Designing an antibody Fv against a bacterial ferredoxin

How does an antibody grip a surface where acidic side chains lie among methionines, prolines and exposed backbone? Nonpolar groups gain from being covered, whereas carboxylates and backbone carbonyls need new partners to replace the water they lose. This site on a bacterial ferredoxin, a small iron-sulfur electron carrier, posed both problems at once.

Target sequence: MTEQKWQITVDREQCLGSGMCVGMAPEHFTLVDGRSSPIADTVAPDEFVVDAAESCPIEAIRVLAADTGEVIAPGP

Starting Fv: VH: QVQLVQSGAEVKKPGASVKVSCKAFGYDITKYYYHWVRQAPGQGLEWVGWIRPQGGIINYAQKFQGRVTMTRDTSISTAYMELSRLRSDDTAVYYCARMKYFKDGDDIWGQGTMVTVSS VL: DIQMTQSPSSVSASVGDRVTIACRASESIFNHLNWYQQRPGKAPQLLIYAASNLKSGVPSRFSGSGSGTDFTLTINSLQPEDFATYYCQQGATLRFTFGGGTKLEIK

Predicted starting complex, target first:
Amino acid sequence: MTEQKWQITVDREQCLGSGMCVGMAPEHFTLVDGRSSPIADTVAPDEFVVDAAESCPIEAIRVLAADTGEVIAPGP
Amino acid sequence: QVQLVQSGAEVKKPGASVKVSCKAFGYDITKYYYHWVRQAPGQGLEWVGWIRPQGGIINYAQKFQGRVTMTRDTSISTAYMELSRLRSDDTAVYYCARMKYFKDGDDIWGQGTMVTVSS
Amino acid sequence: DIQMTQSPSSVSASVGDRVTIACRASESIFNHLNWYQQRPGKAPQLLIYAASNLKSGVPSRFSGSGSGTDFTLTINSLQPEDFATYYCQQGATLRFTFGGGTKLEIK
Repeated sequence: MTEQKWQITVDREQCLGSGMCVGMAPEHFTLVDGRSSPIADTVAPDEFVVDAAESCPIEAIRVLAADTGEVIAPGP
Repeated sequence: QVQLVQSGAEVKKPGASVKVSCKAFGYDITKYYYHWVRQAPGQGLEWVGWIRPQGGIINYAQKFQGRVTMTRDTSISTAYMELSRLRSDDTAVYYCARMKYFKDGDDIWGQGTMVTVSS
Repeated sequence: DIQMTQSPSSVSASVGDRVTIACRASESIFNHLNWYQQRPGKAPQLLIYAASNLKSGVPSRFSGSGSGTDFTLTINSLQPEDFATYYCQQGATLRFTFGGGTKLEIK
């Protein structure tokens, strides 16, 4: 069986430290030095990770399919 | 097919509490965020808060901190909003909504629940 | 919380007119601005998300523009069914806020 995994990155220090992603998906994000950071950078697919990435106002969070590099979130 | 159905109108006295229910049909509520938005007669929309049913995660508007409680029962696909220490200016239609920001535009709104607070 | 200021509070226009509604945020919300339409006696409905994207099924006469703090909803060639109140809403923070609304009356 093929295990689908997603890779989470927080790109550059563009996050405003608002706590949006931590507030929406606390099982996946935490604040490190006032900036969003993934708790684990490779995870099983979880729609709440997509919701956090899509809700980031500066698109600081990217979610990729680990096997293909396809952008899962945010969308265009 | 997909809809939110809210509990019926309520008439309450000042100082009482009200609990409004919002039952989801046609999808799994554990995958979404649910918002409560109210509208006093002749007034604009006012966001009350949201709940994520999976995990029971909540965020309330500052104005309602300490008076509002949002809960859910995933076994019956239902979200709840309870507002305590009611006063006359809480008279409003209360909407529940699956209100989304991102590009799919998949907002779904309940029909609204009129709550009237009068002495 | 982020304050959202809508203008005008009401507008009266004729069928076929172009109507423009403004929304201003108290601090940058980037493109995280939604527009809702609410017809009398009905729940609100999303029209535009992320400042400029039309929700599926929304007529192309509706358009949104802006980023940062200044946003605009435009209705080209106004139709009788566009009689409604329009709200902007910011989704850049965990605590959403709505603008005060703009009531559109069609002569």

Nothing here was measured in a binding experiment: all structures and outcomes were computed. Residues are numbered sequentially along each chain, rather than by an antibody scheme. Antibody residues are labelled heavy or light, and all others belong to the target.

In the starting model, heavy Y33 and heavy R52 hydrogen-bonded to the backbone of target M24 and, with heavy Q54, lay against F48. Heavy R52 also formed a salt bridge with E27, and heavy K100 formed one with D51. Heavy I57 met P26, and heavy F102 met E54. Light F30 and light H32 covered the stretch from S55 to I58, while light L94 rested on M20 and G23.

1. Light F30M left computed binding about the same. In CDR-L1, the phenylalanine had covered target P57 and I58, whereas methionine reached only P57. A flexible nonpolar chain apparently served about as well as the ring, which suggested that the I58 contact contributed little. The starting design was kept.

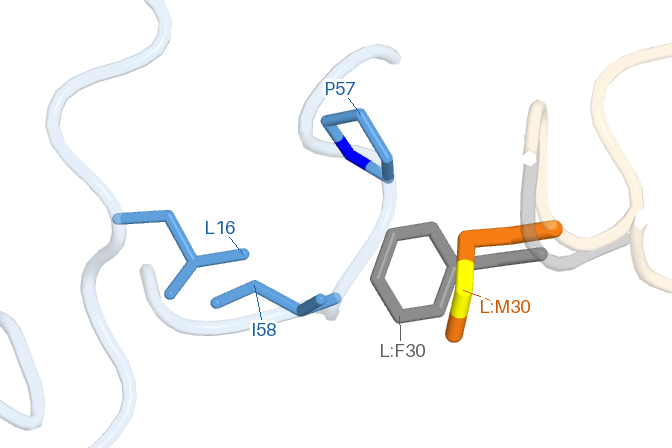
Light F30M beside target L16, P57 and I58, with the old side chain in gray, the new one in orange and the target's residues in blue. These views use one predicted model apiece and draw its polar contacts as dashes; the text counts only contacts that most of the models share.

2. With light H32R, computed binding went up. The CDR-L1 histidine had rested against S55 and P57. Arginine kept the P57 contact and hydrogen-bonded to the backbone of E54 and C56, where a target helix gives way to a loop. Carbonyls at the end of a helix often lack partners, and a long, positive hydrogen-bond donor suits them, which probably explained the gain. Elsewhere, heavy K103 gained a salt bridge with E54, and heavy Y101 settled against M20 and M24. This mutant became the best design so far.

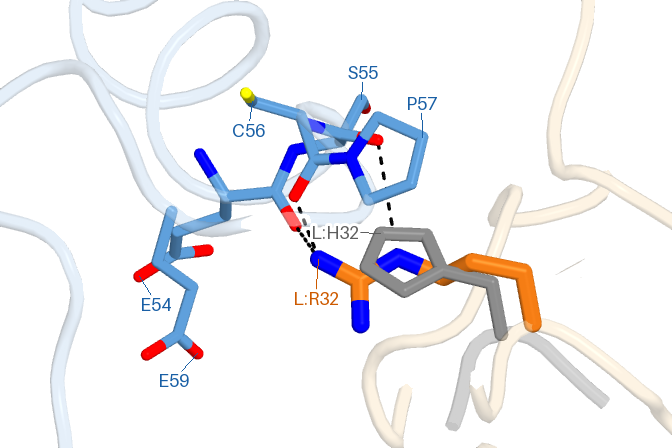
Light H32R with target E54, S55, C56, P57 and E59.

3. Heavy I29F/Y101N was expected to be a stronger binder than mutant 2. In CDR-H3, the tyrosine had lain against M20, M24 and S55. The smaller asparagine instead contacted D51 and E54 and hydrogen-bonded to D51, a natural pairing of amide and carboxylate. Heavy K100 added a salt bridge with E47 and closer contact with D51, and the backbone of heavy F102 bonded to S55. Heavy position 29, in CDR-H1, had no lasting target contact before or after. The new bonds pointed toward the asparagine, but the changes were not tested separately. Both were carried forward.

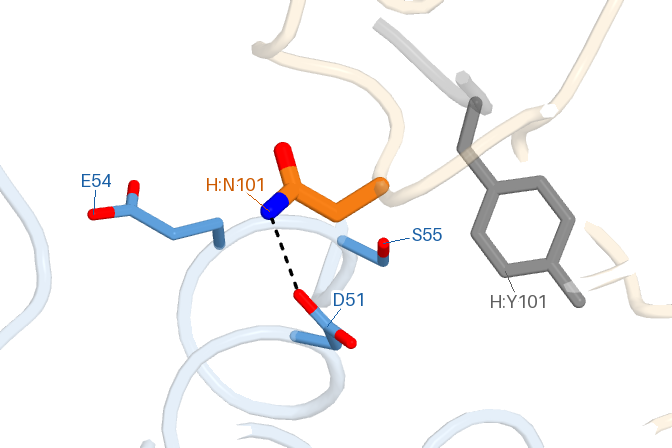
Heavy Y101N with target D51, E54 and S55, the old binder superimposed on the new pose.

4. Computed binding went down sharply for heavy R52M/N101S with light A92M. The mutant could not be placed reliably on the target, so its contacts were unknown. Methionine could supply neither the E27 salt bridge nor the M24 backbone bond of heavy R52 in CDR-H2. Serine might have fallen short of D51, the partner of heavy N101, and the larger residue at light 92 might have crowded M20 and P57, which alanine had only grazed. Any of these could have contributed. Mutant 3 remained the best design so far.

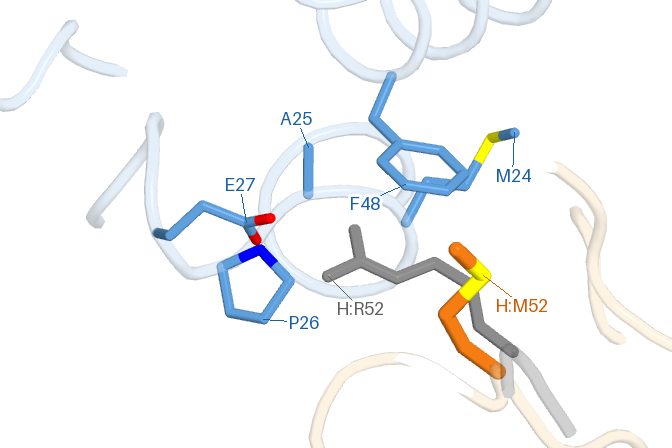
Heavy R52M, overlaid on the earlier design's pose, near target M24, P26, E27 and F48.

5. Heavy K31M/W50M with light L94N gave a weaker predicted binder. Heavy M31 lay closer against E47 and F48 than the lysine had, while heavy M50 lost the tryptophan's faint contact with M24. In CDR-L3, leucine had covered G19, M20 and G23, but asparagine kept only G19. Heavy Y33 traded its M24 backbone bond for one to D51, and heavy N59 gained a bond to the G23 backbone. Poorer nonpolar cover around the target's methionines may have outweighed the additions. The changes were dropped.

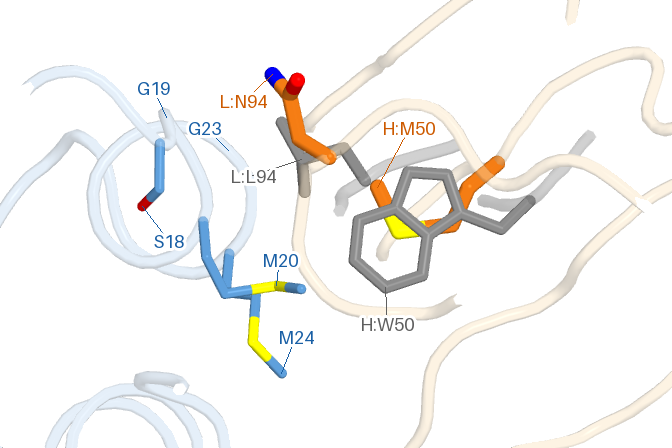
Light L94N and heavy W50M with target G19, M20, G23 and M24.

6. Heavy F102W/D104N/D106F, all in CDR-H3, raised computed binding. Tryptophan preserved the phenylalanine's contact and backbone bond with S55, and its larger ring also reached M20 and M24, which heavy Y101 had once covered. Flexible, polarizable methionines fit well against aromatic faces. Heavy K31 gained contact with E47, although some packing around D51 and E54 was lost. Heavy positions 104 and 106 made no persistent target contact, but removing their negative charges may have eased repulsion from the acidic surface. The credit could not be divided, and all three changes entered the best design so far.

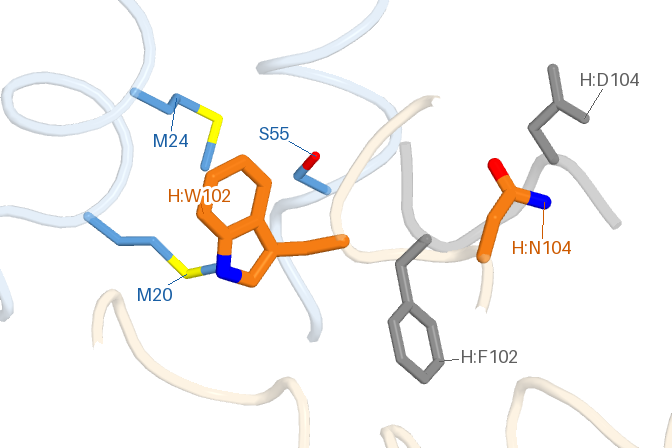
Heavy F102W/D104N with target M20, M24 and S55.

7. Heavy T30I/N101R with light R32Y was expected to be a much weaker binder than mutant 6. Light R32 had been bonding to the backbone of E54, S55 and C56, and tyrosine held only S55. Heavy R101 bonded to the E47 backbone in place of D51, while heavy position 30 still just brushed F48. Heavy Y33 let go of M24, and heavy K100 lost its D51 salt bridge. New hydrogen bonds to D51 and E54 formed elsewhere, but apparently did not repay these losses.

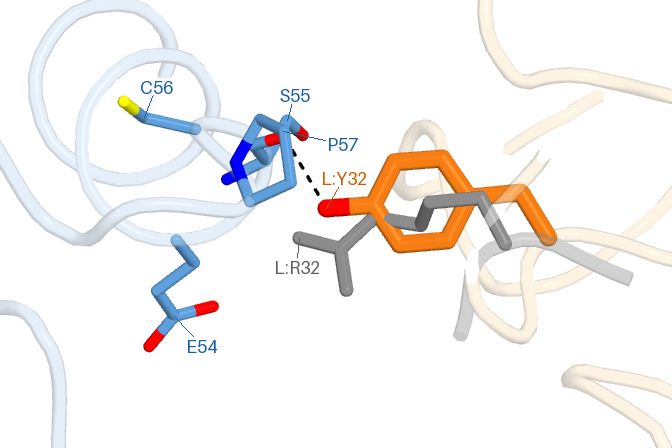
Light R32Y with target E54, S55, C56 and P57.

8. For heavy I57T/K100R/W102R, computed binding fell steeply. Threonine in CDR-H2 loosened the isoleucine's contact with P26. Otherwise little moved: heavy R100 still bridged to E47 and D51, and heavy R102 met the same residues as the tryptophan. The contacts alone did not explain so large a fall. One possibility was the cost of holding a charged group against M20 and M24, since touching a surface is different from complementing it.

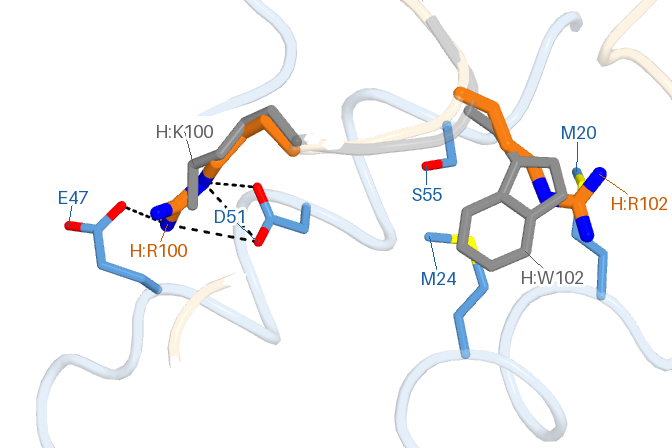
Heavy K100R/W102R with target M20, M24, E47, D51 and S55.

9. Heavy N101F/W102L with light R32S produced a far weaker predicted binder. Heavy F101 lay against M24, D51 and A52 and made a backbone bond to S55, but its ring could not replace the asparagine's bond to D51. Heavy L102 kept M20 and S55 without reaching M24. Light S32 merely skimmed P57, with none of the arginine's backbone bonds. Added nonpolar contact seemed a poor exchange for these polar links.

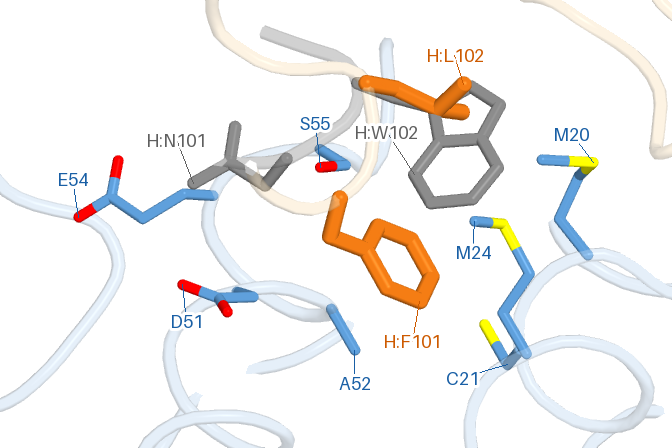
Heavy N101F/W102L with target M20, M24, D51, A52 and S55.

10. Heavy Y33M/R52M with light R32L sent computed binding far down. No dependable arrangement of the complex emerged, so only the old contacts could be read. Heavy Y33 and heavy R52 had bonded to the M24 backbone, and light R32 to the backbone from E54 to C56. None of the replacement side chains could donate a hydrogen bond or pair with E27, a plausible reason for the result.

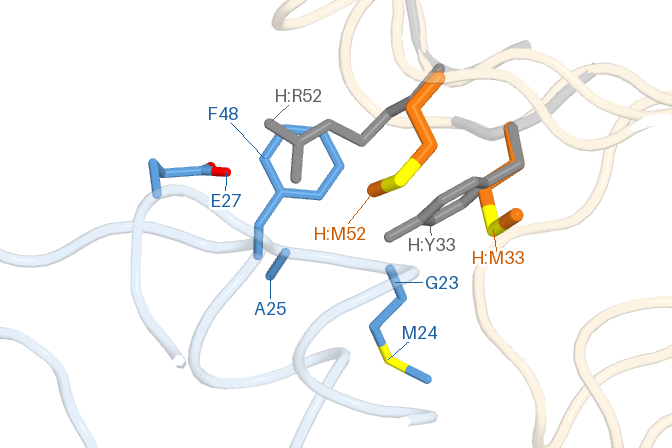
Heavy Y33M/R52M, overlaid on the earlier design's pose, near target G23, M24, E27 and F48.

11. Heavy N104D with light R32H, both returns to starting residues, was expected to bind much more weakly. Histidine kept P57 but lost the arginine's backbone bonds, and heavy N101 lost its bond to D51. Heavy D104 had no regular target contact, though it restored a negative charge. Read alongside mutant 2, this suggested that losing the arginine accounted for at least part of the drop.

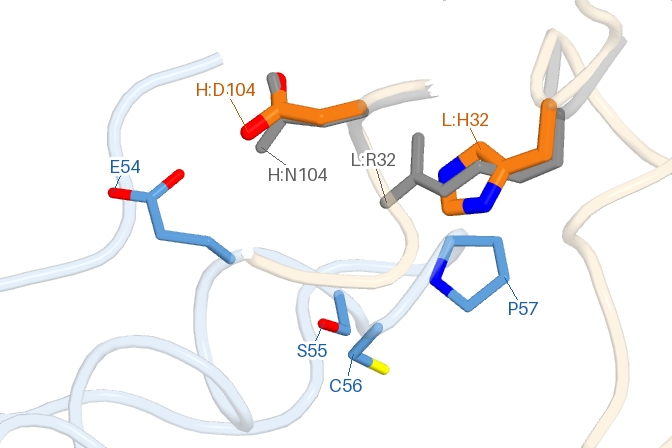
Light R32H and heavy N104D with target E54, S55, C56 and P57.

12. Heavy T30Y with light R32N/A92L lowered computed binding greatly. Light N32 made no backbone bonds and scarcely reached P57; asparagine is a donor, but it is neutral and was perhaps too short. Light L92 gained contact with P57 and light F30 with L16, while heavy Y30 stayed at the fringe of F48. The bond from heavy N101 to D51 and the salt bridge from heavy K103 to E54 both disappeared. Again, extra packing did not appear to offset lost polar contacts.

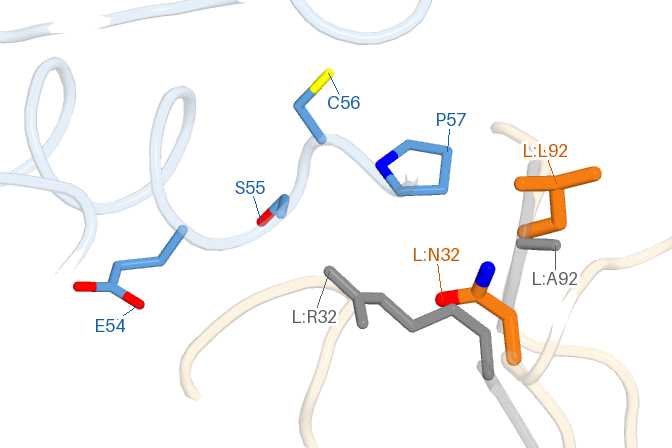
Light R32N/A92L with target E54, S55, C56 and P57.

13. Heavy Q54K with light R32W was modelled as a much weaker binder. In CDR-H2, lysine lay against F48 as glutamine had. Tryptophan retained P57 but made none of the arginine's hydrogen bonds, so bulk seemed no substitute for them. A charge beside F48 could also have carried a cost.

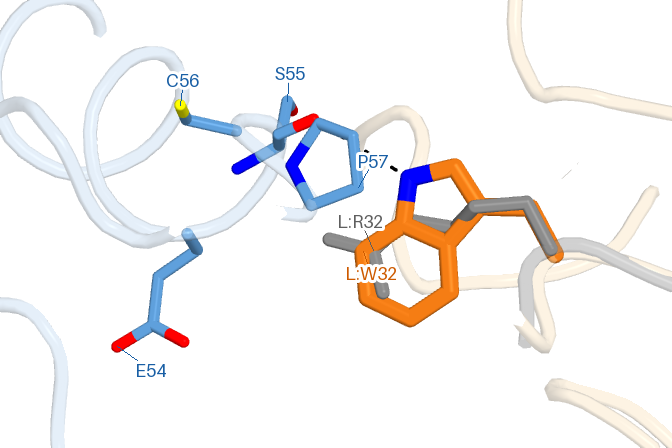
Light R32W with target E54, S55, C56 and P57.

14. With heavy R52F/K103Y, computed binding went down by a wide margin. The position of the antibody was too uncertain to assign contacts. These changes removed the positive partners of E27 and E54, along with a donor to the M24 backbone. Every mutant lacking heavy R52 had shown this uncertainty, suggesting an anchoring role, although that residue was never changed alone.

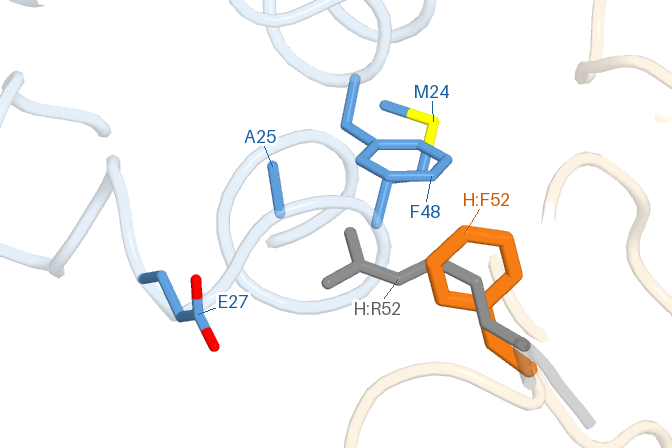
Heavy R52F with target M24, A25, E27 and F48.

15. Heavy F29I/Y34H was expected to be a far weaker binder. Neither CDR-H1 position engaged the target consistently, before or after. Yet heavy K31 lost contact with E47, and heavy Y33 lost both F48 and its M24 backbone bond. The replaced aromatic residues may have braced the loop from behind, though their separate roles were unresolved.

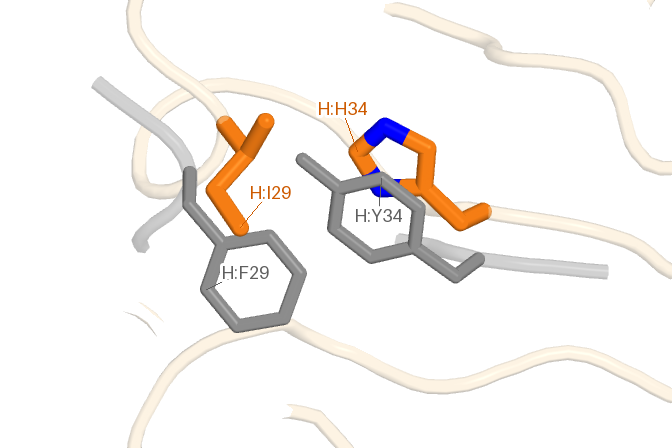
Heavy F29I/Y34H, with no target residue near enough to be drawn.

Mutant 6 was the best design overall, with far stronger predicted binding than the start and a confidently modelled interface. It carried heavy I29F/Y101N/F102W/D104N/D106F and light H32R.

Final Fv: VH: QVQLVQSGAEVKKPGASVKVSCKAFGYDFTKYYYHWVRQAPGQGLEWVGWIRPQGGIINYAQKFQGRVTMTRDTSISTAYMELSRLRSDDTAVYYCARMKNWKNGFDIWGQGTMVTVSS VL: DIQMTQSPSSVSASVGDRVTIACRASESIFNRLNWYQQRPGKAPQLLIYAASNLKSGVPSRFSGSGSGTDFTLTINSLQPEDFATYYCQQGATLRFTFGGGTKLEIK

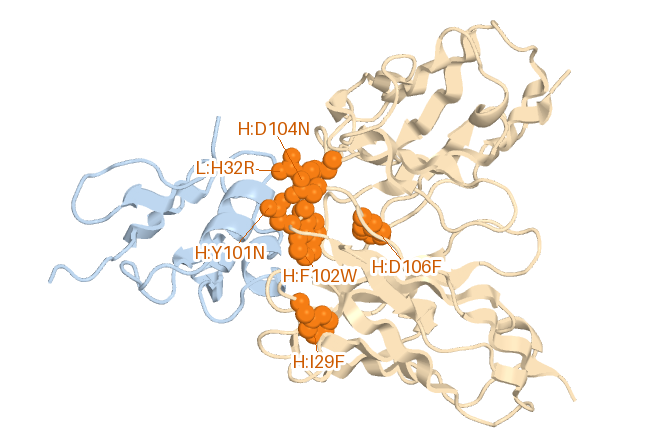
The final complex, with the target in pale blue, the antibody in pale orange and side chains that differ from the start as orange spheres.

The predictions favored hydrogen-bond donors aimed at the target's exposed backbone: arginine at light 32 for E54 to C56, the only gain traced to a single change, and heavy Y33 and heavy R52 for M24. They favored positive or amide partners for the acids, with heavy R52 at E27, heavy K31 at E47, heavy K100 at E47 and D51, heavy N101 at D51 and heavy K103 at E54. Around the methionines they preferred nonpolar cover from heavy W102 and light L94, while heavy I57 covered P26 and light 30 accepted phenylalanine or methionine at P57. Mostly on the evidence of combined changes, they disfavored replacing light R32 or heavy R52, putting charged or small polar side chains against the methionine patch, restoring negative charge to CDR-H3, and disturbing the aromatic residues that appeared to support CDR-H1.